# Substitutions in an antibody Fv against interleukin-13 receptor alpha-1

The target is a fibronectin type-III domain of human interleukin-13 receptor subunit alpha-1. Its site spans strands and loops, mixing aromatic and aliphatic side chains with charged ones. All structures and binding effects described here are computed, and none has been measured.

Target sequence: KPDPPHIKNLSFHNDDLYVQWENPQNFISRCLFYEVEVNNSQTETHNVFYVQEAKCENPEFERNVENTSCFMVPGVLPDTLNTVRIRVKTNKLCYEDDKLWSNWSQEMSIGKK

Starting Fv: VH: QVQLQESGPGLVKPSETLSLTCTVSGFSVSYDFWHWVRQAPGKGLEWLGVILFDGTTKYNTPFTSRLTISVDTSKNQFSLKLSSVTAADTAVYYCARIFQYDDSHWGQGTLVTVSS VL: EIVLTQSPDFQSVTPKEKVTITCRASQSVLKFLHWYQQKPDQSPKLLIKHATTSVSGIPSRFSGSGSGTDFTLTINSLEAEDAATYYCQQLDSLPFTFGQGTKLEIK

In silico complex, binder last:
């Protein structure tokens, strides 16, 4: 069971939410599968995204940061509070024993009130 | 853009070894999961096996004694050898890049006929 | 080994109708299931990945739903070009089995 991902950065760019996180240590990146949850209580929305080995380009994020992933969530309202958490699991093809999700990452929020 | 293309003989005699090569372009064979799948005429798809980026292979159970998948990183290719073939091994053979949530990429397929 | 059973095996359909194809797994595969379209003499083409996720370049009339053991591929407003055989594939456990296929024909 991997450790939870650690969210490094959240940033808005053109109504898209960019999420950057540290991958769990000692795992092959291609063998990891992430669930990204974005909650917004003001709009009463709950969106879940499934991500493997994601990269995105945001000029506000450092480039080529080792052992990190980046994902773009489209159509997120920047004037409302969005709360993000991420968890990870391993691929059975790479790691024989485990299909359990990690615990959730810390929550991190961006946006107003 | 990832592209895959199968090559090899289209006719193989019974009891001999079927040998195919998949040439990959637009992506390194050293970095992902590379599959072989076949389809007998008029039948469904049958997963044969996969080779991982580290050379580890996983084979479908009926084929464990006859199937070898290997990689040649210098040519960016991976290969299939199936020994002791019979008419039941006549099929279109596909190489493919497949993973749990990623886009898949398939070769065009090559028909191999096992006939005396 | 996980057996995937598709329904129906065959369906003759009229353009613009809604088509539903199901795939039932003999045990849970969570959401690790792909849907493919295969036209005659062509390789399989990925339509839906991870049970529900759209694939770039695939018409929006294709959608997927389900998790665990029961999965559905839906074609909203069928077009003539959708005549093909459709397969599900699970990627949860080795071997990565396919369903037996569902052939759609145009009336």
């Amino acid at each position: 069971k991997p450790d939870p991902p650690h969210i490094k950065n959240l940033s808005f760019h053109n109504d898209d939410l960019y999420v950057q996180w540290e991958n769990p240590q000692n795992f092959i990146s291609r063998c990891l599968f992430y669930e990204v949850e974005v909650n917004n209580s003001q709009t009463e929305t709950h969106n879940v995204f499934y991500v493997q080995e994601a990269k995105c380009e945001n000029p506000e994020f450092e480039r080529n940061v080792e052992n990190t992933s980046c994902f773009m969530v489209p159509g997120v309202l920047p004037d409302t509070l969005n709360t993000v958490r991420i968890r990870v699991k391993t691929n059975k093809l790479c790691y024989e024993d485990d299909k359990l999700w990690s615990n959730w990452s810390q929550e991190m929020s961006i946006g107003k009130k | 853009q990832v592209q895959l293309q199968e090559s090899g003989p289209g006719l193989v005699k019974p009891s001999e070894t079927l040998s195919l090569t998949c040439t990959v372009s637009g992506f390194s064979v050293s970095y992902d999961f590379w599959h072989w799948v076949r389809q007998a005429p008029g039948k469904g798809l049958e997963w044969l096996g996969v080779i991982l980026f580290d050379g580890t292979t996983k084979y479908n159970t009926p084929f464990t004694s006859r199937l070898t998948i290997s990689v040649d990183t210098s040519k960016n290719q991976f290969s299939l050898k199936l020994s002791s073939v019979t008419a039941a091994d006549t099929a279109v053979y596909y190489c493919a890049r497949i993973f749990q949530y990623d886009d898949s990429h398939w070769g065009q397929g090559t028909l191999v006929t096992v006939s005396s | 080994e996980i057996v995937l059973t598709q329904s129906p095996d065959f369906q003759s359909v009229t353009p613009k109708e809604k088509v539903t194809i199901t795939c039932r797994a003999s045990q849970s595969v969570l959401k690790f299931l792909h849907w493919y379209q295969q036209k005659p003499d062509q390789s399989p083409k990925l339509l839906i990945k991870h049970a529900t996720t759209s694939v770039s370049g695939i018409p929006s009339r294709f959608s997927g739903s389900g998790s665990g053991t029961d999965f559905t591929l839906t074609i909203n407003s069928l077009e003539a070009e959708d005549a093909a055989t459709y397969y599900c594939q699970q990627l949860d456990s080795l071997p990565f089995t396919f369903g037996q296929g569902t052939k759609l024909e145009i009336k």

Numbering is sequential along each chain, and antibody residues are labelled heavy or light. Each mutant is made from, and compared with, the reference: the best design so far.

## Valine in place of light His50 and light Phe96

Light His50, in CDR-L2, lies against target Phe33 and Tyr50, while light Phe96, in CDR-L3, meets target Leu93. Valine in place of both is predicted to diminish binding. No reliable pose emerges. Loss of aromatic surface is a plausible cause, but neither substitution can be blamed separately.

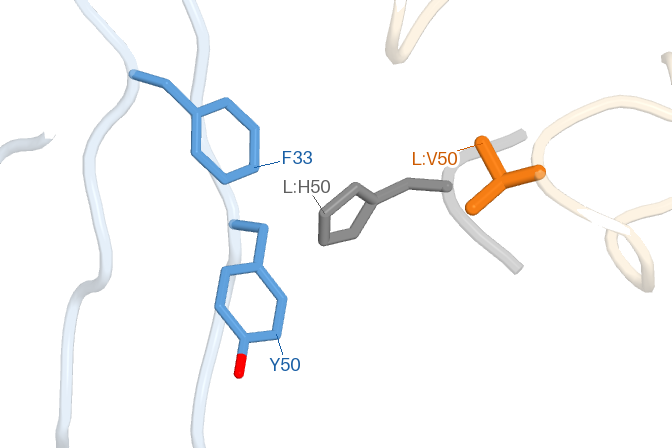
Valine (orange) in place of light His50 (gray), with target Phe33 and Tyr50 (blue). These views use one predicted model apiece and draw its polar contacts as dashes; some don't hold up in repeat predictions, and the text doesn't count them.

## Tyrosine in place of heavy Phe99 and light Phe96

This mutant adds a hydroxyl to heavy Phe99, which rests on target Gln52 and Asn91 from CDR-H3, and to light Phe96, beside target Leu93. Predicted binding is slightly improved, and both tyrosines enter the reference.

Light Tyr96 keeps its packing, heavy Tyr99 only grazes target Gln52, and heavy Lys58 gains a hydrogen bond to the backbone of target Leu93. That bond may help, though which substitution matters is unresolved.

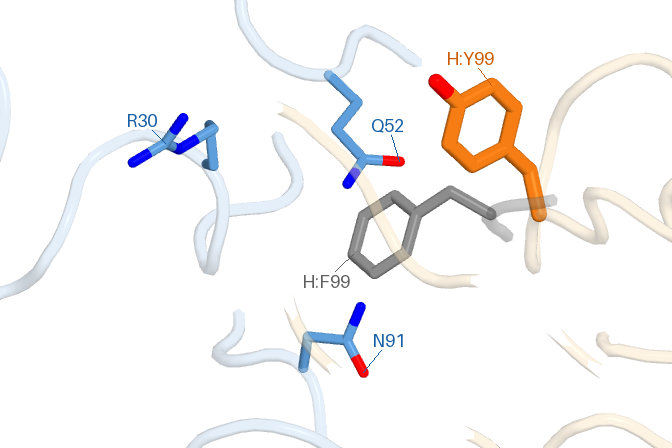
Tyrosine in place of heavy Phe99, with target Arg30, Gln52 and Asn91.

## Asparagine in place of heavy Gln100, aspartate in place of light Leu30

Heavy Gln100, which brushes target Asn91, shortens to asparagine, and light Leu30, which brushes target Lys99 from CDR-L1, becomes aspartate. The pair is predicted to boost binding and is carried forward.

Light Asp30 forms a salt bridge with target Lys89, whereas heavy Asn100 has no persistent contact in this model. Charge pairing is the likelier explanation, although it is not tested alone.

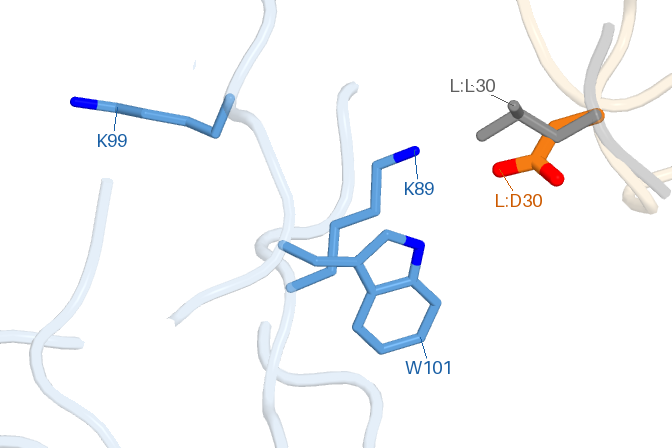
Aspartate in place of light Leu30, with target Lys89, Lys99 and Trp101.

## Histidine in place of heavy Phe33

Heavy Phe33, in CDR-H1, nestles against target Arg30, Leu93 and Cys94. Histidine here is disfavored by the calculation. It retains the latter two contacts but loses the arginine, suggesting that a smaller, polar ring suits this largely nonpolar patch less well.

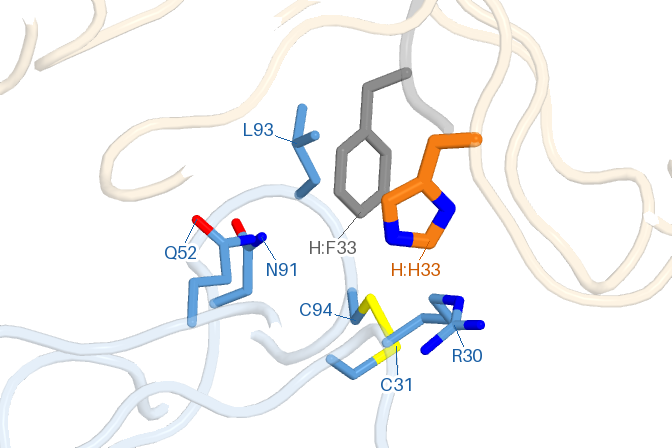
Histidine in place of heavy Phe33, with target Arg30, Leu93 and Cys94.

## Leucine in place of heavy Val50

Heavy Val50, in CDR-H2, just reaches target Leu93. With leucine in its place, predicted binding is reduced. The longer side chain does pack against Leu93, but despite some gains elsewhere, heavy Phe33 and Leu52 lose target Cys94 and heavy Phe53 loses target Ile28. The added bulk probably displaces its neighbours.

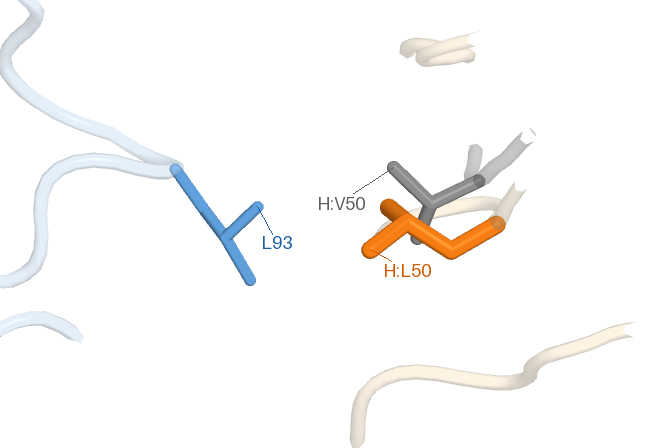
Leucine in place of heavy Val50, with target Leu93.

## Tyrosine in place of heavy Phe33

Tyrosine adds a hydroxyl to heavy Phe33, the ring against target Arg30, Leu93 and Cys94. It is predicted to be strongly deleterious, so phenylalanine stays. The complex cannot be modelled with confidence, but together with the histidine mutant, the result suggests a snug position intolerant of polar groups.

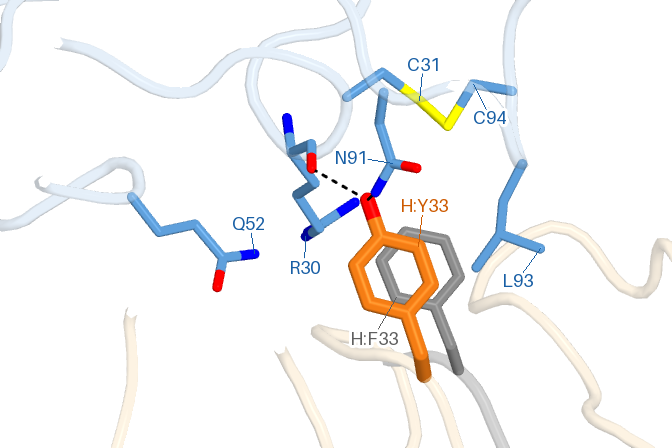
Tyrosine in place of heavy Phe33, with target Arg30, Leu93 and Cys94.

## Arginine in place of light Lys31

Light Lys31, in CDR-L1, makes glancing contact with target Tyr50. Arginine is predicted to be neutral and is not retained. It packs against that tyrosine and hydrogen-bonds to it, but light Asp92 loses its salt bridge with target Lys92. Gain and loss may cancel.

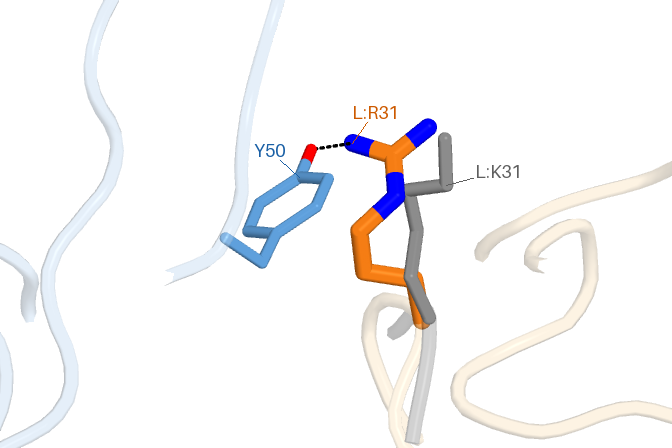
Arginine in place of light Lys31, with target Tyr50.

## Arginine in place of heavy Tyr99

Heavy Tyr99 only skims target Gln52. Arginine in its place is slightly favored by the calculation and joins the reference. It lies along Gln52 and forms a salt bridge with target Glu53. Complementary charge probably helps, perhaps offset by lost packing between heavy Leu52 and target Leu93.

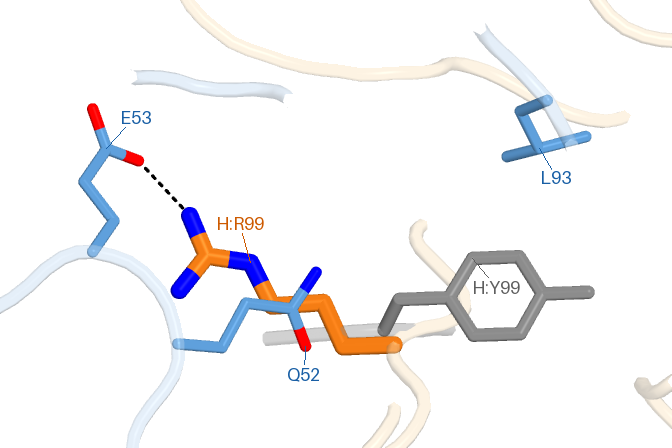
Arginine in place of heavy Tyr99, with target Gln52, Glu53 and Leu93.

## Tyrosine in place of light Phe32

In the reference, light Phe32 of CDR-L1 has marginal contact with target Lys89. Tyrosine is predicted to stabilize the complex and is kept. It hydrogen-bonds to the lysine, while heavy Arg99 gains packing against target Glu53. The likely benefit is a polar partner for the lysine without sacrificing the ring.

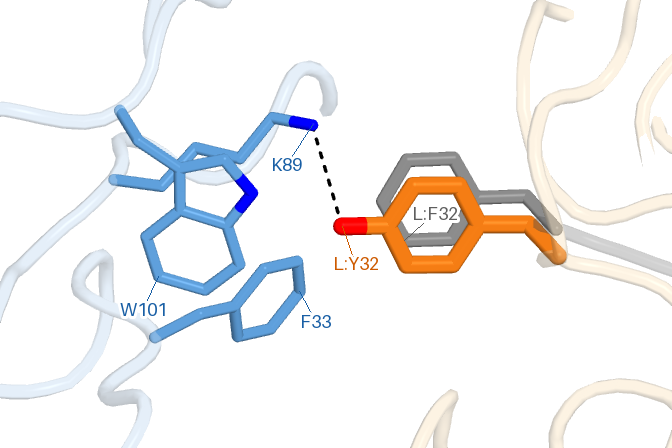
Tyrosine in place of light Phe32, with target Phe33, Lys89 and Trp101.

## Glycine in place of heavy Tyr101

Heavy Tyr101, in CDR-H3, covers target Phe33, Tyr50, Val51 and Gln52, with a backbone hydrogen bond to the last. Glycine here is predicted to diminish binding greatly. Only faint contacts remain at this position, and heavy Arg99 loses its salt bridge. Removing the ring probably both empties a packing site and loosens the loop.

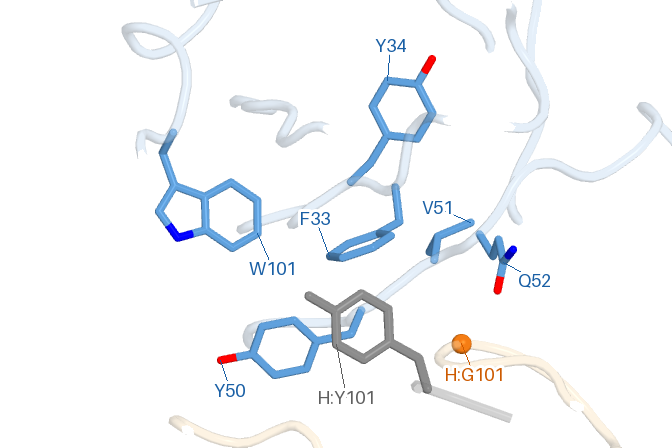
Glycine in place of heavy Tyr101, with target Phe33, Tyr50, Val51 and Gln52.

## Tryptophan in place of light Tyr96

Light Tyr96 sits against target Leu93. With tryptophan, predicted binding is essentially unchanged, and the reference keeps tyrosine. The indole meets the same leucine, as phenylalanine also does, so any of these rings appears sufficient.

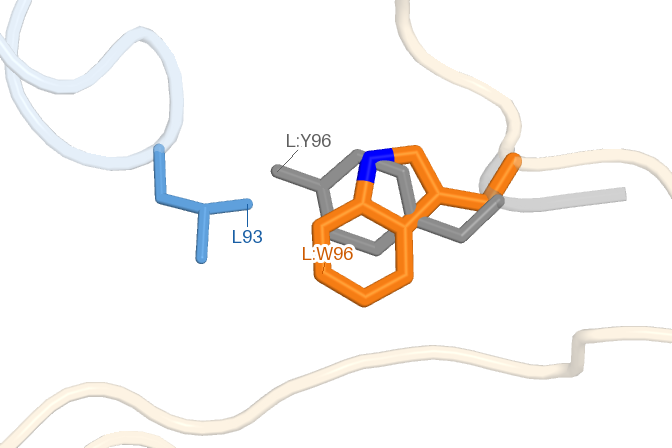
Tryptophan in place of light Tyr96, with target Leu93.

## Valine in place of heavy Lys58

Heavy Lys58, in CDR-H2, now makes only slight contact with target Leu93. Valine is predicted to destabilize the complex severely. No dependable pose is obtained, and the lysine's sparse contacts do not explain so large an effect.

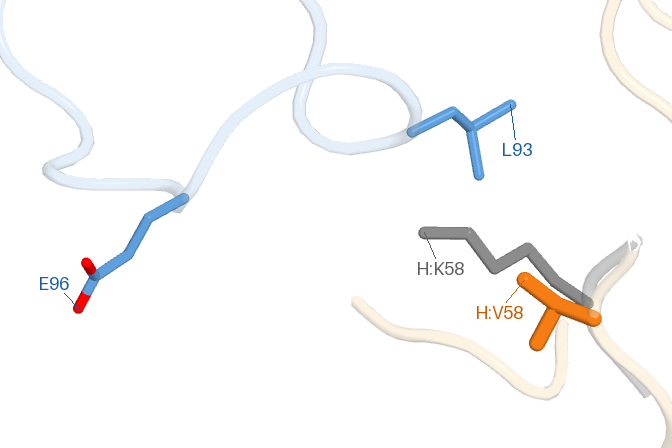
Valine in place of heavy Lys58, with target Leu93 and Glu96.

## Phenylalanine in place of heavy Arg99, methionine in place of heavy Asn100

Heavy Arg99 pairs with target Glu53, and heavy Asn100 now touches target Phe33 and makes a backbone hydrogen bond to target Gln52. With phenylalanine and methionine in their respective places, predicted binding is greatly reduced.

The phenylalanine still meets Gln52, but the methionine scarcely reaches target Phe33. The salt bridge disappears, as do the backbone bonds from heavy positions 100 and 101. Disruption of this polar network probably explains the joint effect.

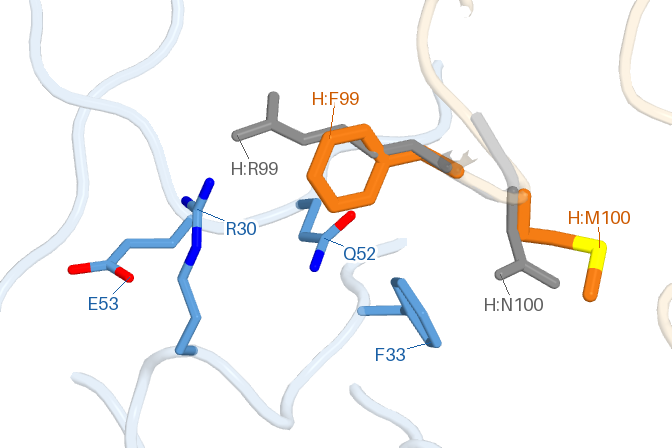
Phenylalanine and methionine in place of heavy Arg99 and Asn100, with target Arg30, Phe33, Gln52 and Glu53.

## Tyrosine in place of heavy Phe53, methionine in place of light His50

Heavy Phe53, in CDR-H2, contacts target Ile28, Arg30, Cys31 and Cys94, while light His50 leans on target Tyr50. Substituting tyrosine and methionine, respectively, is predicted to be deleterious, and the reference stands.

Heavy Tyr53 loses target Cys94, light Met50 finds no lasting partner, and the heavy Arg99 salt bridge breaks. Either substitution could be responsible.

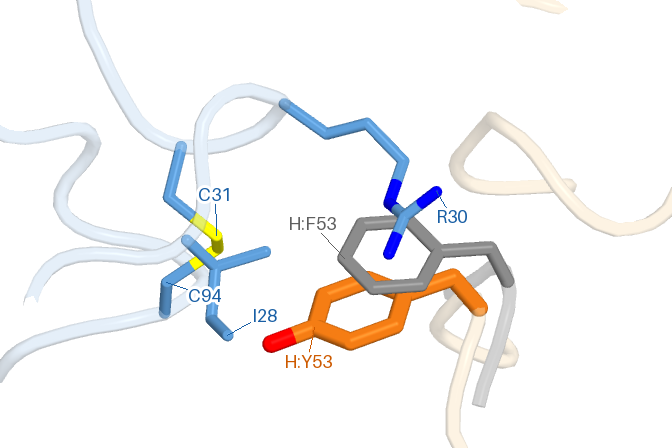
Tyrosine in place of heavy Phe53, with target Ile28, Arg30, Cys31 and Cys94.

## The preferred design and what the site favors

The best design carries heavy Arg99 and Asn100 with light Asp30, Tyr32 and Tyr96. Its predicted binding is greatly improved over the start, and its interface is modelled with moderate confidence.

Final Fv: VH: QVQLQESGPGLVKPSETLSLTCTVSGFSVSYDFWHWVRQAPGKGLEWLGVILFDGTTKYNTPFTSRLTISVDTSKNQFSLKLSSVTAADTAVYYCARIRNYDDSHWGQGTLVTVSS VL: EIVLTQSPDFQSVTPKEKVTITCRASQSVDKYLHWYQQKPDQSPKLLIKHATTSVSGIPSRFSGSGSGTDFTLTINSLEAEDAATYYCQQLDSLPYTFGQGTKLEIK

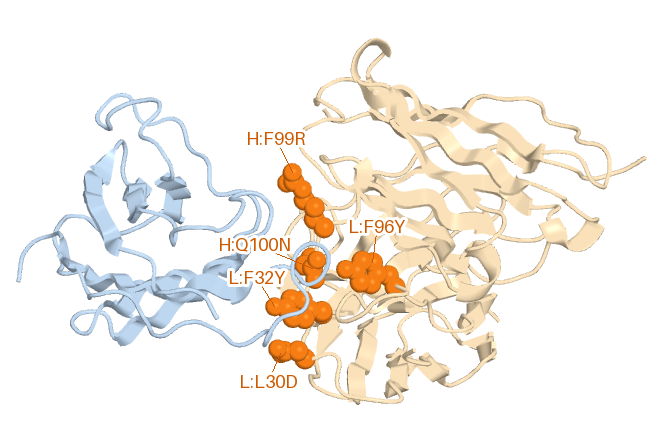
The final complex, with the target pale blue, the antibody pale orange and side chains that differ from the start as orange spheres.

The predictions favor an interface built on aromatic packing. Heavy Tyr101 covers the surface around target Phe33 and Tyr50. Nonpolar heavy Phe33, Leu52 and Phe53 gather around target Leu93 and Cys94, joined by light Leu94 and an aromatic ring at light position 96.

Around these patches, the calculation prefers matched polar partners: arginine at heavy 99 for target Glu53, and tyrosine at light 32 for target Lys89. Light Asp30 and heavy Asn100 are favored as a pair, while light Asp92 and Ser93 engage target Lys92.

The predictions argue against polar rings at heavy 33, extra bulk at heavy 50, removal of the ring at heavy 101 and valine in place of heavy Lys58. Replacing light His50 is also suspect, although it is tested only alongside other substitutions.